Reshaping an antibody Fv against the response regulatory domain of FlbD

The target is the response regulatory domain of FlbD, a transcriptional regulatory protein from Caulobacter vibrioides.

Target sequence: RLLVVGKLNGQLSVAVKMAMNAGAKVSHVETTEQATNALRAGQGADLLMVDYVLDIAGLIAANEAERMRVPVVACGVDADPMRAANAIKAGAKEFIPLPPDAELIAAVLAAVT

Starting Fv: VH: QVQLQESGPGLVKPSETLSLTCTVSGGDIIFAIWSWIRQPPGKGLEWIGYIYLVVIRNYNPSLKSRVTISVDTSKKQFSLKLSSVTAADTAVYYCARTLSRLMASGFVIWGQGTMVTVSS VL: QSALTQPASVSGSPGQSITISCTGTSSDVGDSDGVSWYQQHPGKAPKFMIYDVSKRASGVSNRFSGSKSGNTASLTISGLQAEDEADYYCSSELKNDRIAFGGGTKLTVL

Structure prediction before any mutation:
Amino acid sequence: RLLVVGKLNGQLSVAVKMAMNAGAKVSHVETTEQATNALRAGQGADLLMVDYVLDIAGLIAANEAERMRVPVVACGVDADPMRAANAIKAGAKEFIPLPPDAELIAAVLAAVT
Amino acid sequence: QVQLQESGPGLVKPSETLSLTCTVSGGDIIFAIWSWIRQPPGKGLEWIGYIYLVVIRNYNPSLKSRVTISVDTSKKQFSLKLSSVTAADTAVYYCARTLSRLMASGFVIWGQGTMVTVSS
Amino acid sequence: QSALTQPASVSGSPGQSITISCTGTSSDVGDSDGVSWYQQHPGKAPKFMIYDVSKRASGVSNRFSGSKSGNTASLTISGLQAEDEADYYCSSELKNDRIAFGGGTKLTVL
Repeated sequence: RLLVVGKLNGQLSVAVKMAMNAGAKVSHVETTEQATNALRAGQGADLLMVDYVLDIAGLIAANEAERMRVPVVACGVDADPMRAANAIKAGAKEFIPLPPDAELIAAVLAAVT
Repeated sequence: QVQLQESGPGLVKPSETLSLTCTVSGGDIIFAIWSWIRQPPGKGLEWIGYIYLVVIRNYNPSLKSRVTISVDTSKKQFSLKLSSVTAADTAVYYCARTLSRLMASGFVIWGQGTMVTVSS
Repeated sequence: QSALTQPASVSGSPGQSITISCTGTSSDVGDSDGVSWYQQHPGKAPKFMIYDVSKRASGVSNRFSGSKSGNTASLTISGLQAEDEADYYCSSELKNDRIAFGGGTKLTVL
């Protein structure tokens, strides 16, 4: 199960389709607060895919404070390497450029199942 | 399909710096994990280090003081520099790609390898 | 000295099954889901065979399987064939994001 966090416009919608084609069951929320609330309410997720423009560090900290240890990957359009690296330093396991490489999506999904 | 090719001098003098380049074709160089691995003749594989997102570096602690891995995004190349070499650094050097940090020990694509001899 | 211990050699006859072990600590193997296996024929680059303990890489025969018990990961080759004669390496992500290979195992097919 994959929880996608961010606005479904443009390339994030493409990433959702690729994940579904790779066999993922995809859920979607628009904000990091909605993601934390969904997990708190008992919605299961094996992975969070979070648009890097959102507060990834805050999301990880909020989830860890409640002992919700779902891995987070960051994604984004036109991200420079420094911004992508900051997401990794904030605790994201991977950065996925949008539009994504289907091979990368498949590998990330395989690694969490 | 991503392909990797090592290049550089096959002979390096002791105390000098070993410098190798891996040329990446068929894929993105920025959003991947690029590794160097070596194998002394008749011996096993040794991980040297990787670079991720151009700026995140992780090196084998036994080599860390002598190793630099860098990316040249315009040339689609990443490089290894190993300083102060000795005969113990004689090996076949491989570049490799890890597809995801979630499989950090999964070197899915390898170059053919290039032999580097450290000798006077 | 490798943090991951493999036997130096194993042998088997065509058609048999053989198992190659890779032993480490609980943090290096026991609690790790990131064990991989590589096959290397003489003069060739290693070939990616198994990842995440038991998942086969694309195009790898189902004669190759991986497993883990306690602090030991295992590669099992069933229906042994002459072409399986090669060196085999395990790898794992250790603590502090280090990556290590086992010392390698030479498989001889008799």

The site spans a helix bearing Pro81, Ala84, Ala85 and Ile88, a strand bearing Glu94 and Phe95, and another helix bearing Glu103 and Ala107. Binder residues are marked VH or VL and numbered sequentially along each chain, and unmarked residues are the target's. Every structure and outcome here is computed, not measured. Each variant is built on the running best and compared with it.

What do VH S100K and VL K55F do to affinity? VH Ser100 hydrogen-bonds to Glu94, and VL Lys55 to the backbone of Ala110.

Result: Predicted affinity decreases. No reliable pose emerges. Lysine is much longer than serine, and phenylalanine's side chain cannot hydrogen-bond, so either swap could be responsible.

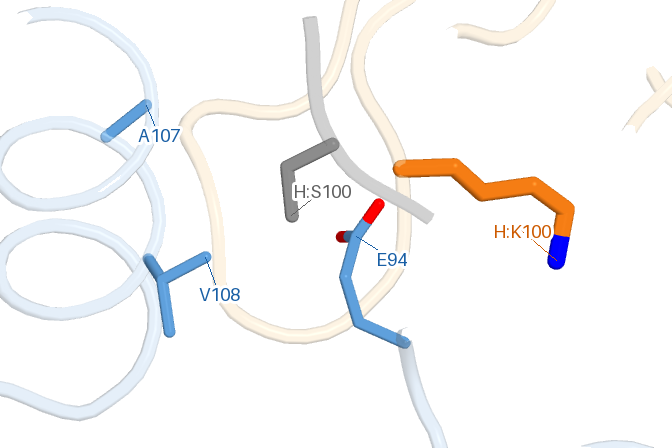
VH S100K, laid onto the earlier design's pose near Glu94, Ala107 and Val108, with the old side chain gray, the new one orange and target residues blue. Only one of the repeated predictions is pictured each time, with dashes for its possible hydrogen bonds; some don't hold up in repeat predictions, and the text doesn't count them.

Should we worry about VH L53F with VH R101S? VH Leu53 rests on Ala84 and Ala85. VH Arg101 lies against Lys93, hydrogen-bonds to its backbone, and uses its own backbone to bond with Glu94.

Result: Yes, binding is predicted to worsen greatly. The model cannot place this variant with confidence. A ring may crowd the helix, and serine may be too short to reach Lys93.

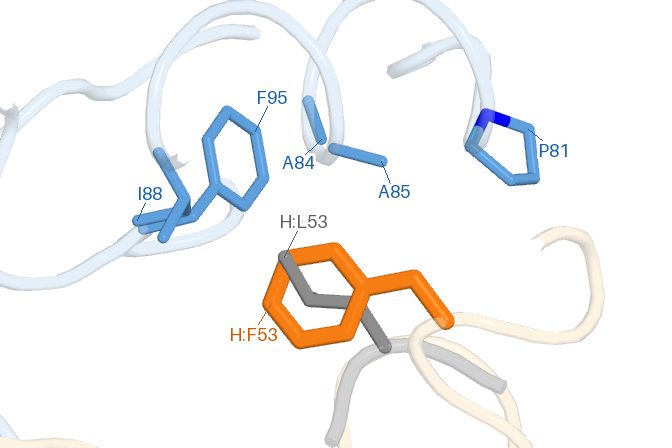
VH L53F beside Ala84, Ala85, Ile88 and Phe95.

How would you characterise binding after VH L53Y and VH V54A? VH Leu53 covers the same alanines, and VH Val54 touches Pro81.

Result: Severely impaired binding is predicted. Again the pose is uncertain. Both aromatic swaps at VH 53 accompany large losses, suggesting limited room, although neither is tested alone.

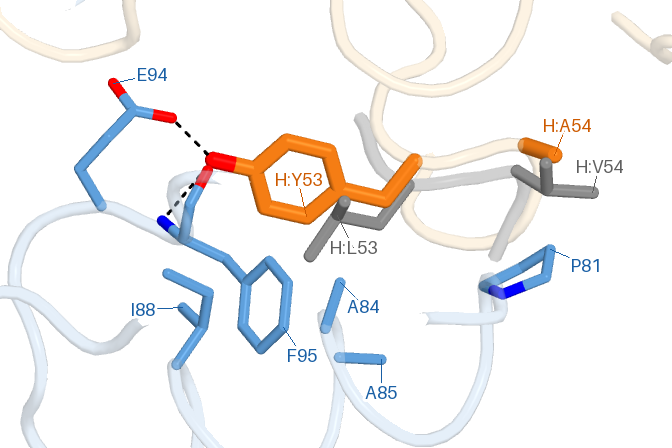
VH L53Y and V54A near Pro81, Ala84, Ala85 and Ile88.

True or false: VH V54S with VH V55I strengthens binding? VH Val54 sits on Pro81, while VH Val55 only grazes Pro81 and Ala85.

Result: False; predicted binding is essentially unchanged. VH Ser54 makes no lasting contact, but VH Ile55 settles against Pro81, Met82 and Ala85. One nonpolar contact may replace the other. The starting design remains the running best.

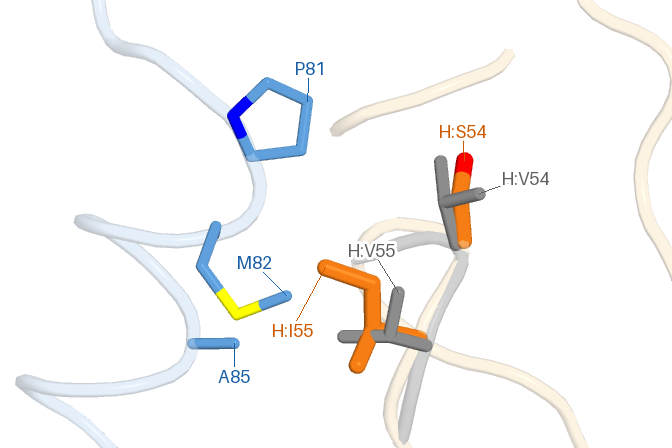
VH V54S and V55I beside Pro81, Met82 and Ala85.

Is binding enhanced by VH L53M with VL D52G? VH Leu53 meets Ala84 and Ala85, and VL Asp52 brushes Ala110 and Ala111.

Result: No, it is essentially unaltered in the model, and neither swap is kept. VH Met53 retains the alanines and reaches Phe95, while VL Gly52 has no stable contact and VH Val54 leaves Pro81. Flexible, nonpolar methionine seems to be tolerated here.

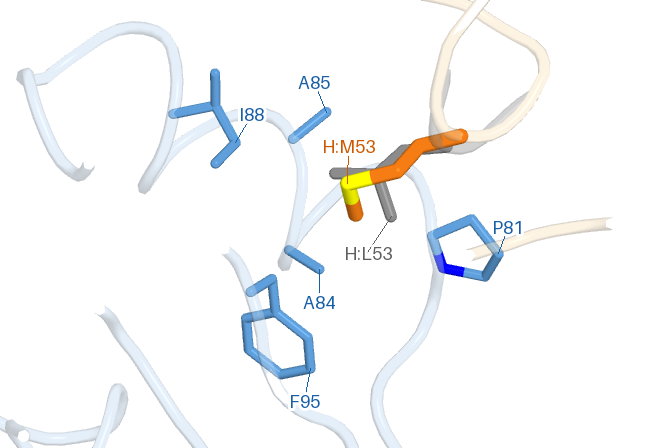
VH L53M among Ala84, Ala85, Ile88 and Phe95.

What effect do VH I29V and VH W34L have on affinity? Neither original residue, both in CDR-H1, touches the target consistently.

Result: Predicted affinity increases, and this becomes the running best. The new residues also stay off the target. VH Arg101 now leans on Glu94, while VH Tyr52 loses its hydrogen bond there. These contacts do not explain the gain; the smaller side chains may let the loops settle differently.

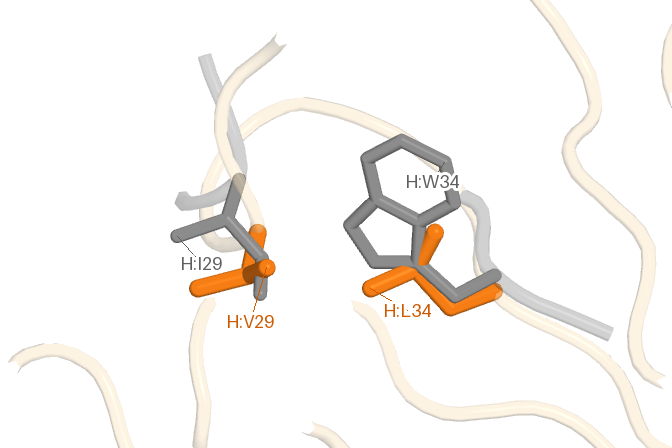
VH I29V and W34L, with no target residue close enough to draw.

Might VH L53I with VH S100K harm binding? VH Leu53 now touches Ala84, Ala85 and Ile88, and VH Ser100 bonds to Glu94.

Result: Yes, binding is expected to weaken. VH Ile53 adds Pro81, but VH Lys100 merely skims Glu94. Neighbouring contacts shift: VH Leu102 trades Val108 for Glu94, VH Met103 replaces VH Leu99 on Ala107, and VH Arg101 loses its bond to the Lys93 backbone. Lysine may unsettle CDR-H3, and its charge earns no salt bridge.

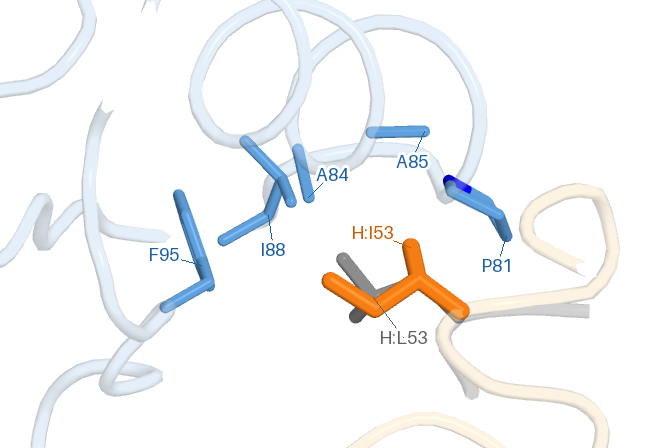
VH L53I beside Pro81, Ala84, Ala85 and Ile88.

What is the binding outcome of VH I33R with VH T98Q? Neither VH Ile33 nor VH Thr98 holds a contact with the target.

Result: Improved binding is predicted, and both swaps are carried forward. VH Arg33 forms a salt bridge with Glu94, while VH Gln98 stays clear. VH Arg97 pairs with Glu103, and VH Leu102 gains Val73 and Ala107. VH Leu99 releases Glu103 and Ala107, and VH Arg101 loses its bond to the Lys93 backbone. Pairing the glutamates with positive charges plausibly helps, though neither swap can claim the gain alone.

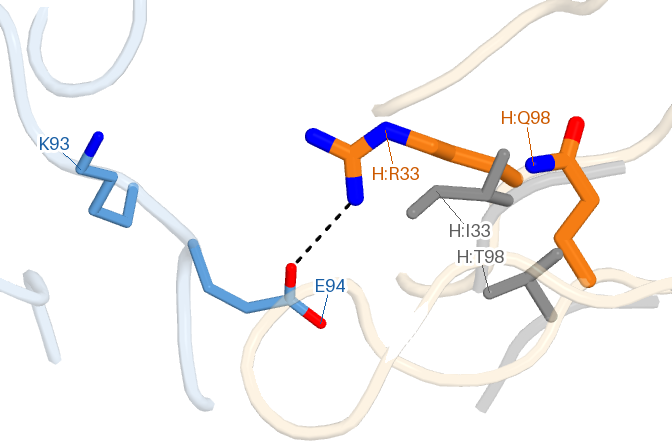
VH I33R and T98Q with Lys93 and Glu94.

True or false: VH Y52G with VH S100M tightens binding? VH Tyr52 lies on Ile88 and hydrogen-bonds to the Phe95 backbone, and VH Ser100 bonds to Glu94.

Result: False; predicted binding gets far weaker. No dependable pose is found. Glycine removes both a packing surface and a hydroxyl, and methionine may be too long for its spot.

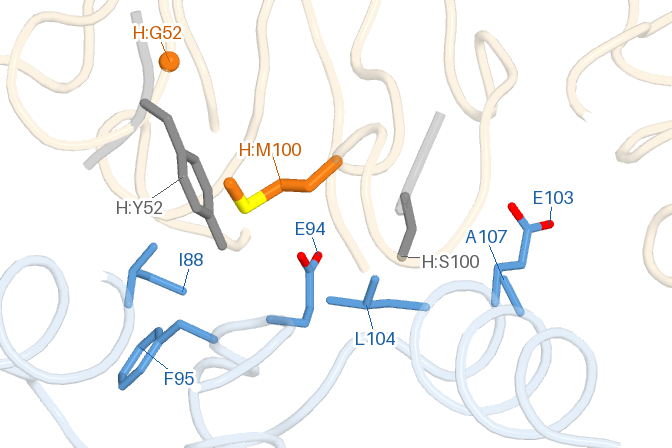
VH Y52G and S100M near Ile88, Glu94, Phe95 and Leu104.

Do VH F31I and VH V55L enhance binding? VH Phe31 presses against Phe95 and Pro97, and VH Val55 now touches Met82.

Result: No, it is greatly diminished in the model, which leaves the pose unresolved. Isoleucine is nonpolar but lacks the flat ring that probably suits Phe95 and Pro97. The leucine could also contribute.

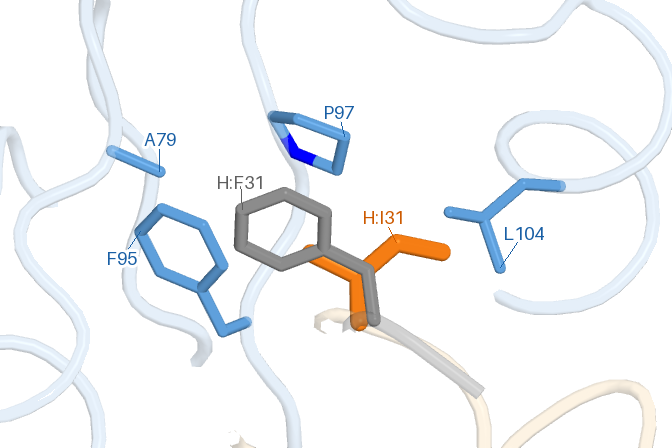
VH F31I beside Phe95, Pro97 and Leu104.

How does affinity respond to VH L53I with VH V55N? VH Leu53 now spans Ala84, Ala85, Ile88 and Phe95, and VH Val55 meets Met82.

Result: Predicted affinity falls sharply. Yet VH Ile53 keeps those partners and adds Pro81, and VH Asn55 still touches Met82. VH Leu99 regains Glu103 while VH Leu102 loses Ala107. Such modest shifts hardly explain the drop, though a polar amide may sit poorly against methionine.

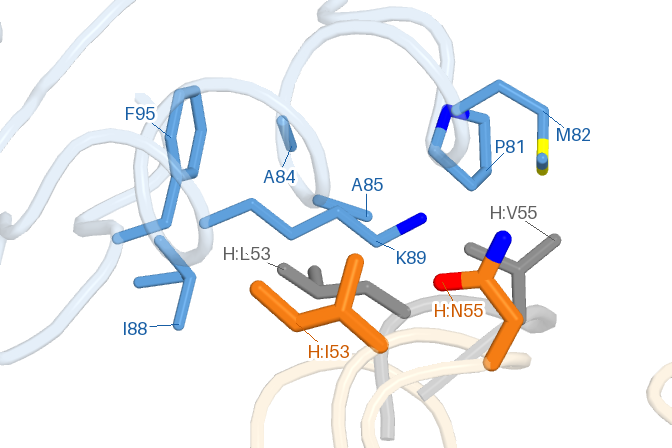
VH L53I and V55N near Pro81, Met82, Ala85 and Ile88.

Should VH L53I with VH L102V concern us? VH Leu53 holds that same patch, and VH Leu102 contacts Val73, Glu94, Ala107 and Val108.

Result: Yes, binding is predicted to worsen. VH Ile53 exchanges Phe95 for Pro81, VH Val102 touches only Lys93, and the salt bridge from VH Arg97 to Glu103 disappears. Valine seems too short to reach the nonpolar cluster, but L53I, present in other weaker variants, may share the blame.

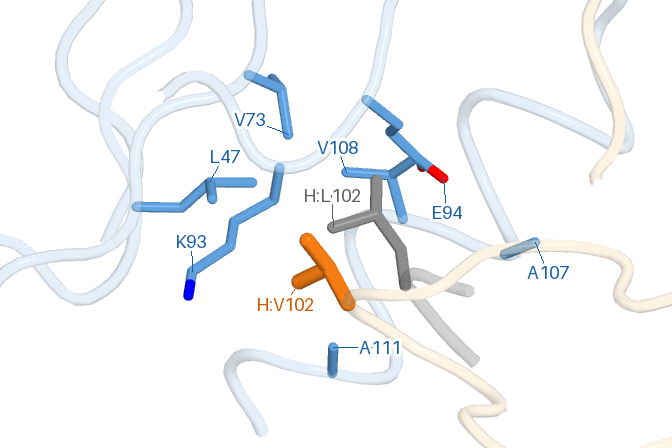
VH L102V with Val73, Lys93, Ala107 and Val108.

How would you describe binding after VH F31D and VH I56L? VH Phe31 covers Phe95 and Pro97, and VH Ile56 rests on Ala85 and Ile88.

Result: Heavily impaired binding is predicted, without a trustworthy pose. Aspartate would bring charge to a nonpolar surface. Both variants lacking VH Phe31 fare badly, suggesting that the ring matters, although each carries another swap.

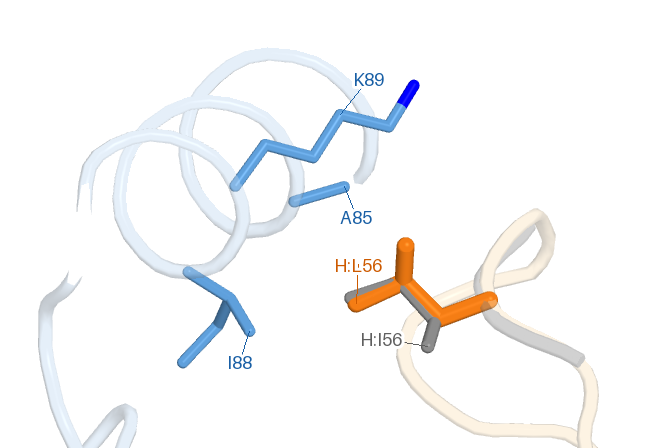
VH I56L beside Ala85, Ile88 and Lys89.

True or false: VH S100P with VL G30V strengthens binding? VH Ser100 hydrogen-bonds to Glu94, and VL Gly30 has no persistent contact.

Result: True, predicted binding improves, and both swaps are kept. VH Pro100 nestles against Glu103, Leu104 and Ala107, while VL Val30 stays off the target. VH Leu102 gains Leu47 and a hydrogen bond from its backbone to Glu94. The serine hydroxyl thus appears dispensable. Compact proline may fit and brace the loop where longer lysine and methionine do not, though no variant isolates it.

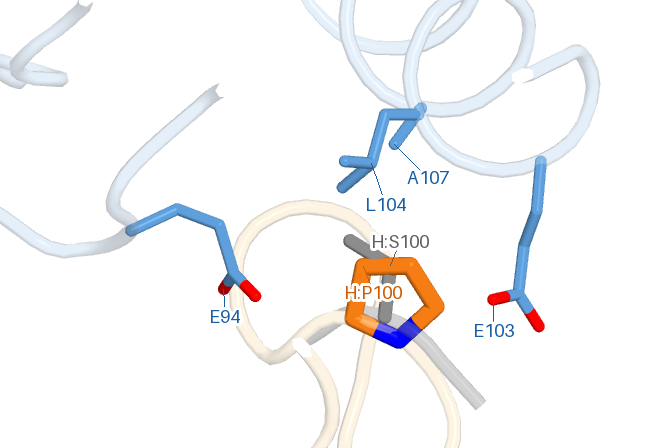
VH S100P with Glu94, Glu103, Leu104 and Ala107.

This variant is the overall best, carrying VH I29V, I33R, W34L, T98Q and S100P, plus VL G30V. It has a confidently modelled interface and is predicted to bind far better than the start.

Final Fv: VH: QVQLQESGPGLVKPSETLSLTCTVSGGDVIFARLSWIRQPPGKGLEWIGYIYLVVIRNYNPSLKSRVTISVDTSKKQFSLKLSSVTAADTAVYYCARQLPRLMASGFVIWGQGTMVTVSS VL: QSALTQPASVSGSPGQSITISCTGTSSDVVDSDGVSWYQQHPGKAPKFMIYDVSKRASGVSNRFSGSKSGNTASLTISGLQAEDEADYYCSSELKNDRIAFGGGTKLTVL

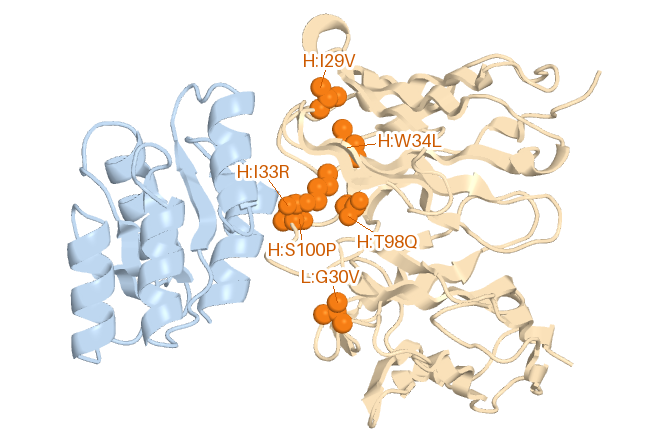
The whole final complex, with the target pale blue, the binder pale orange and side chains that differ from the start as orange spheres.

What does this target want? The predictions favor a VH-led interface of fitted nonpolar side chains and well-placed positive charges. They favor phenylalanine at VH 31 over Phe95 and Pro97, and tyrosine at VH 52 to cover Ile88 and hydrogen-bond with Glu94 and the Phe95 backbone. Along the helix from Pro81 to Ile88, they favor aliphatic residues at VH 53 to 56, with leucine or methionine at 53. Arginines at VH 33 and 97 pair with Glu94 and Glu103, compact proline suits VH 100, and leucine at VH 102 reaches Leu47, Val73, Ala107, Val108 and Ala111.

Because the swaps come in pairs, the cautions are inferences. The predictions disfavor losing the rings at VH 31 or 52, aromatics or isoleucine at VH 53, asparagine at VH 55, long side chains at VH 100, and shortening VH 102.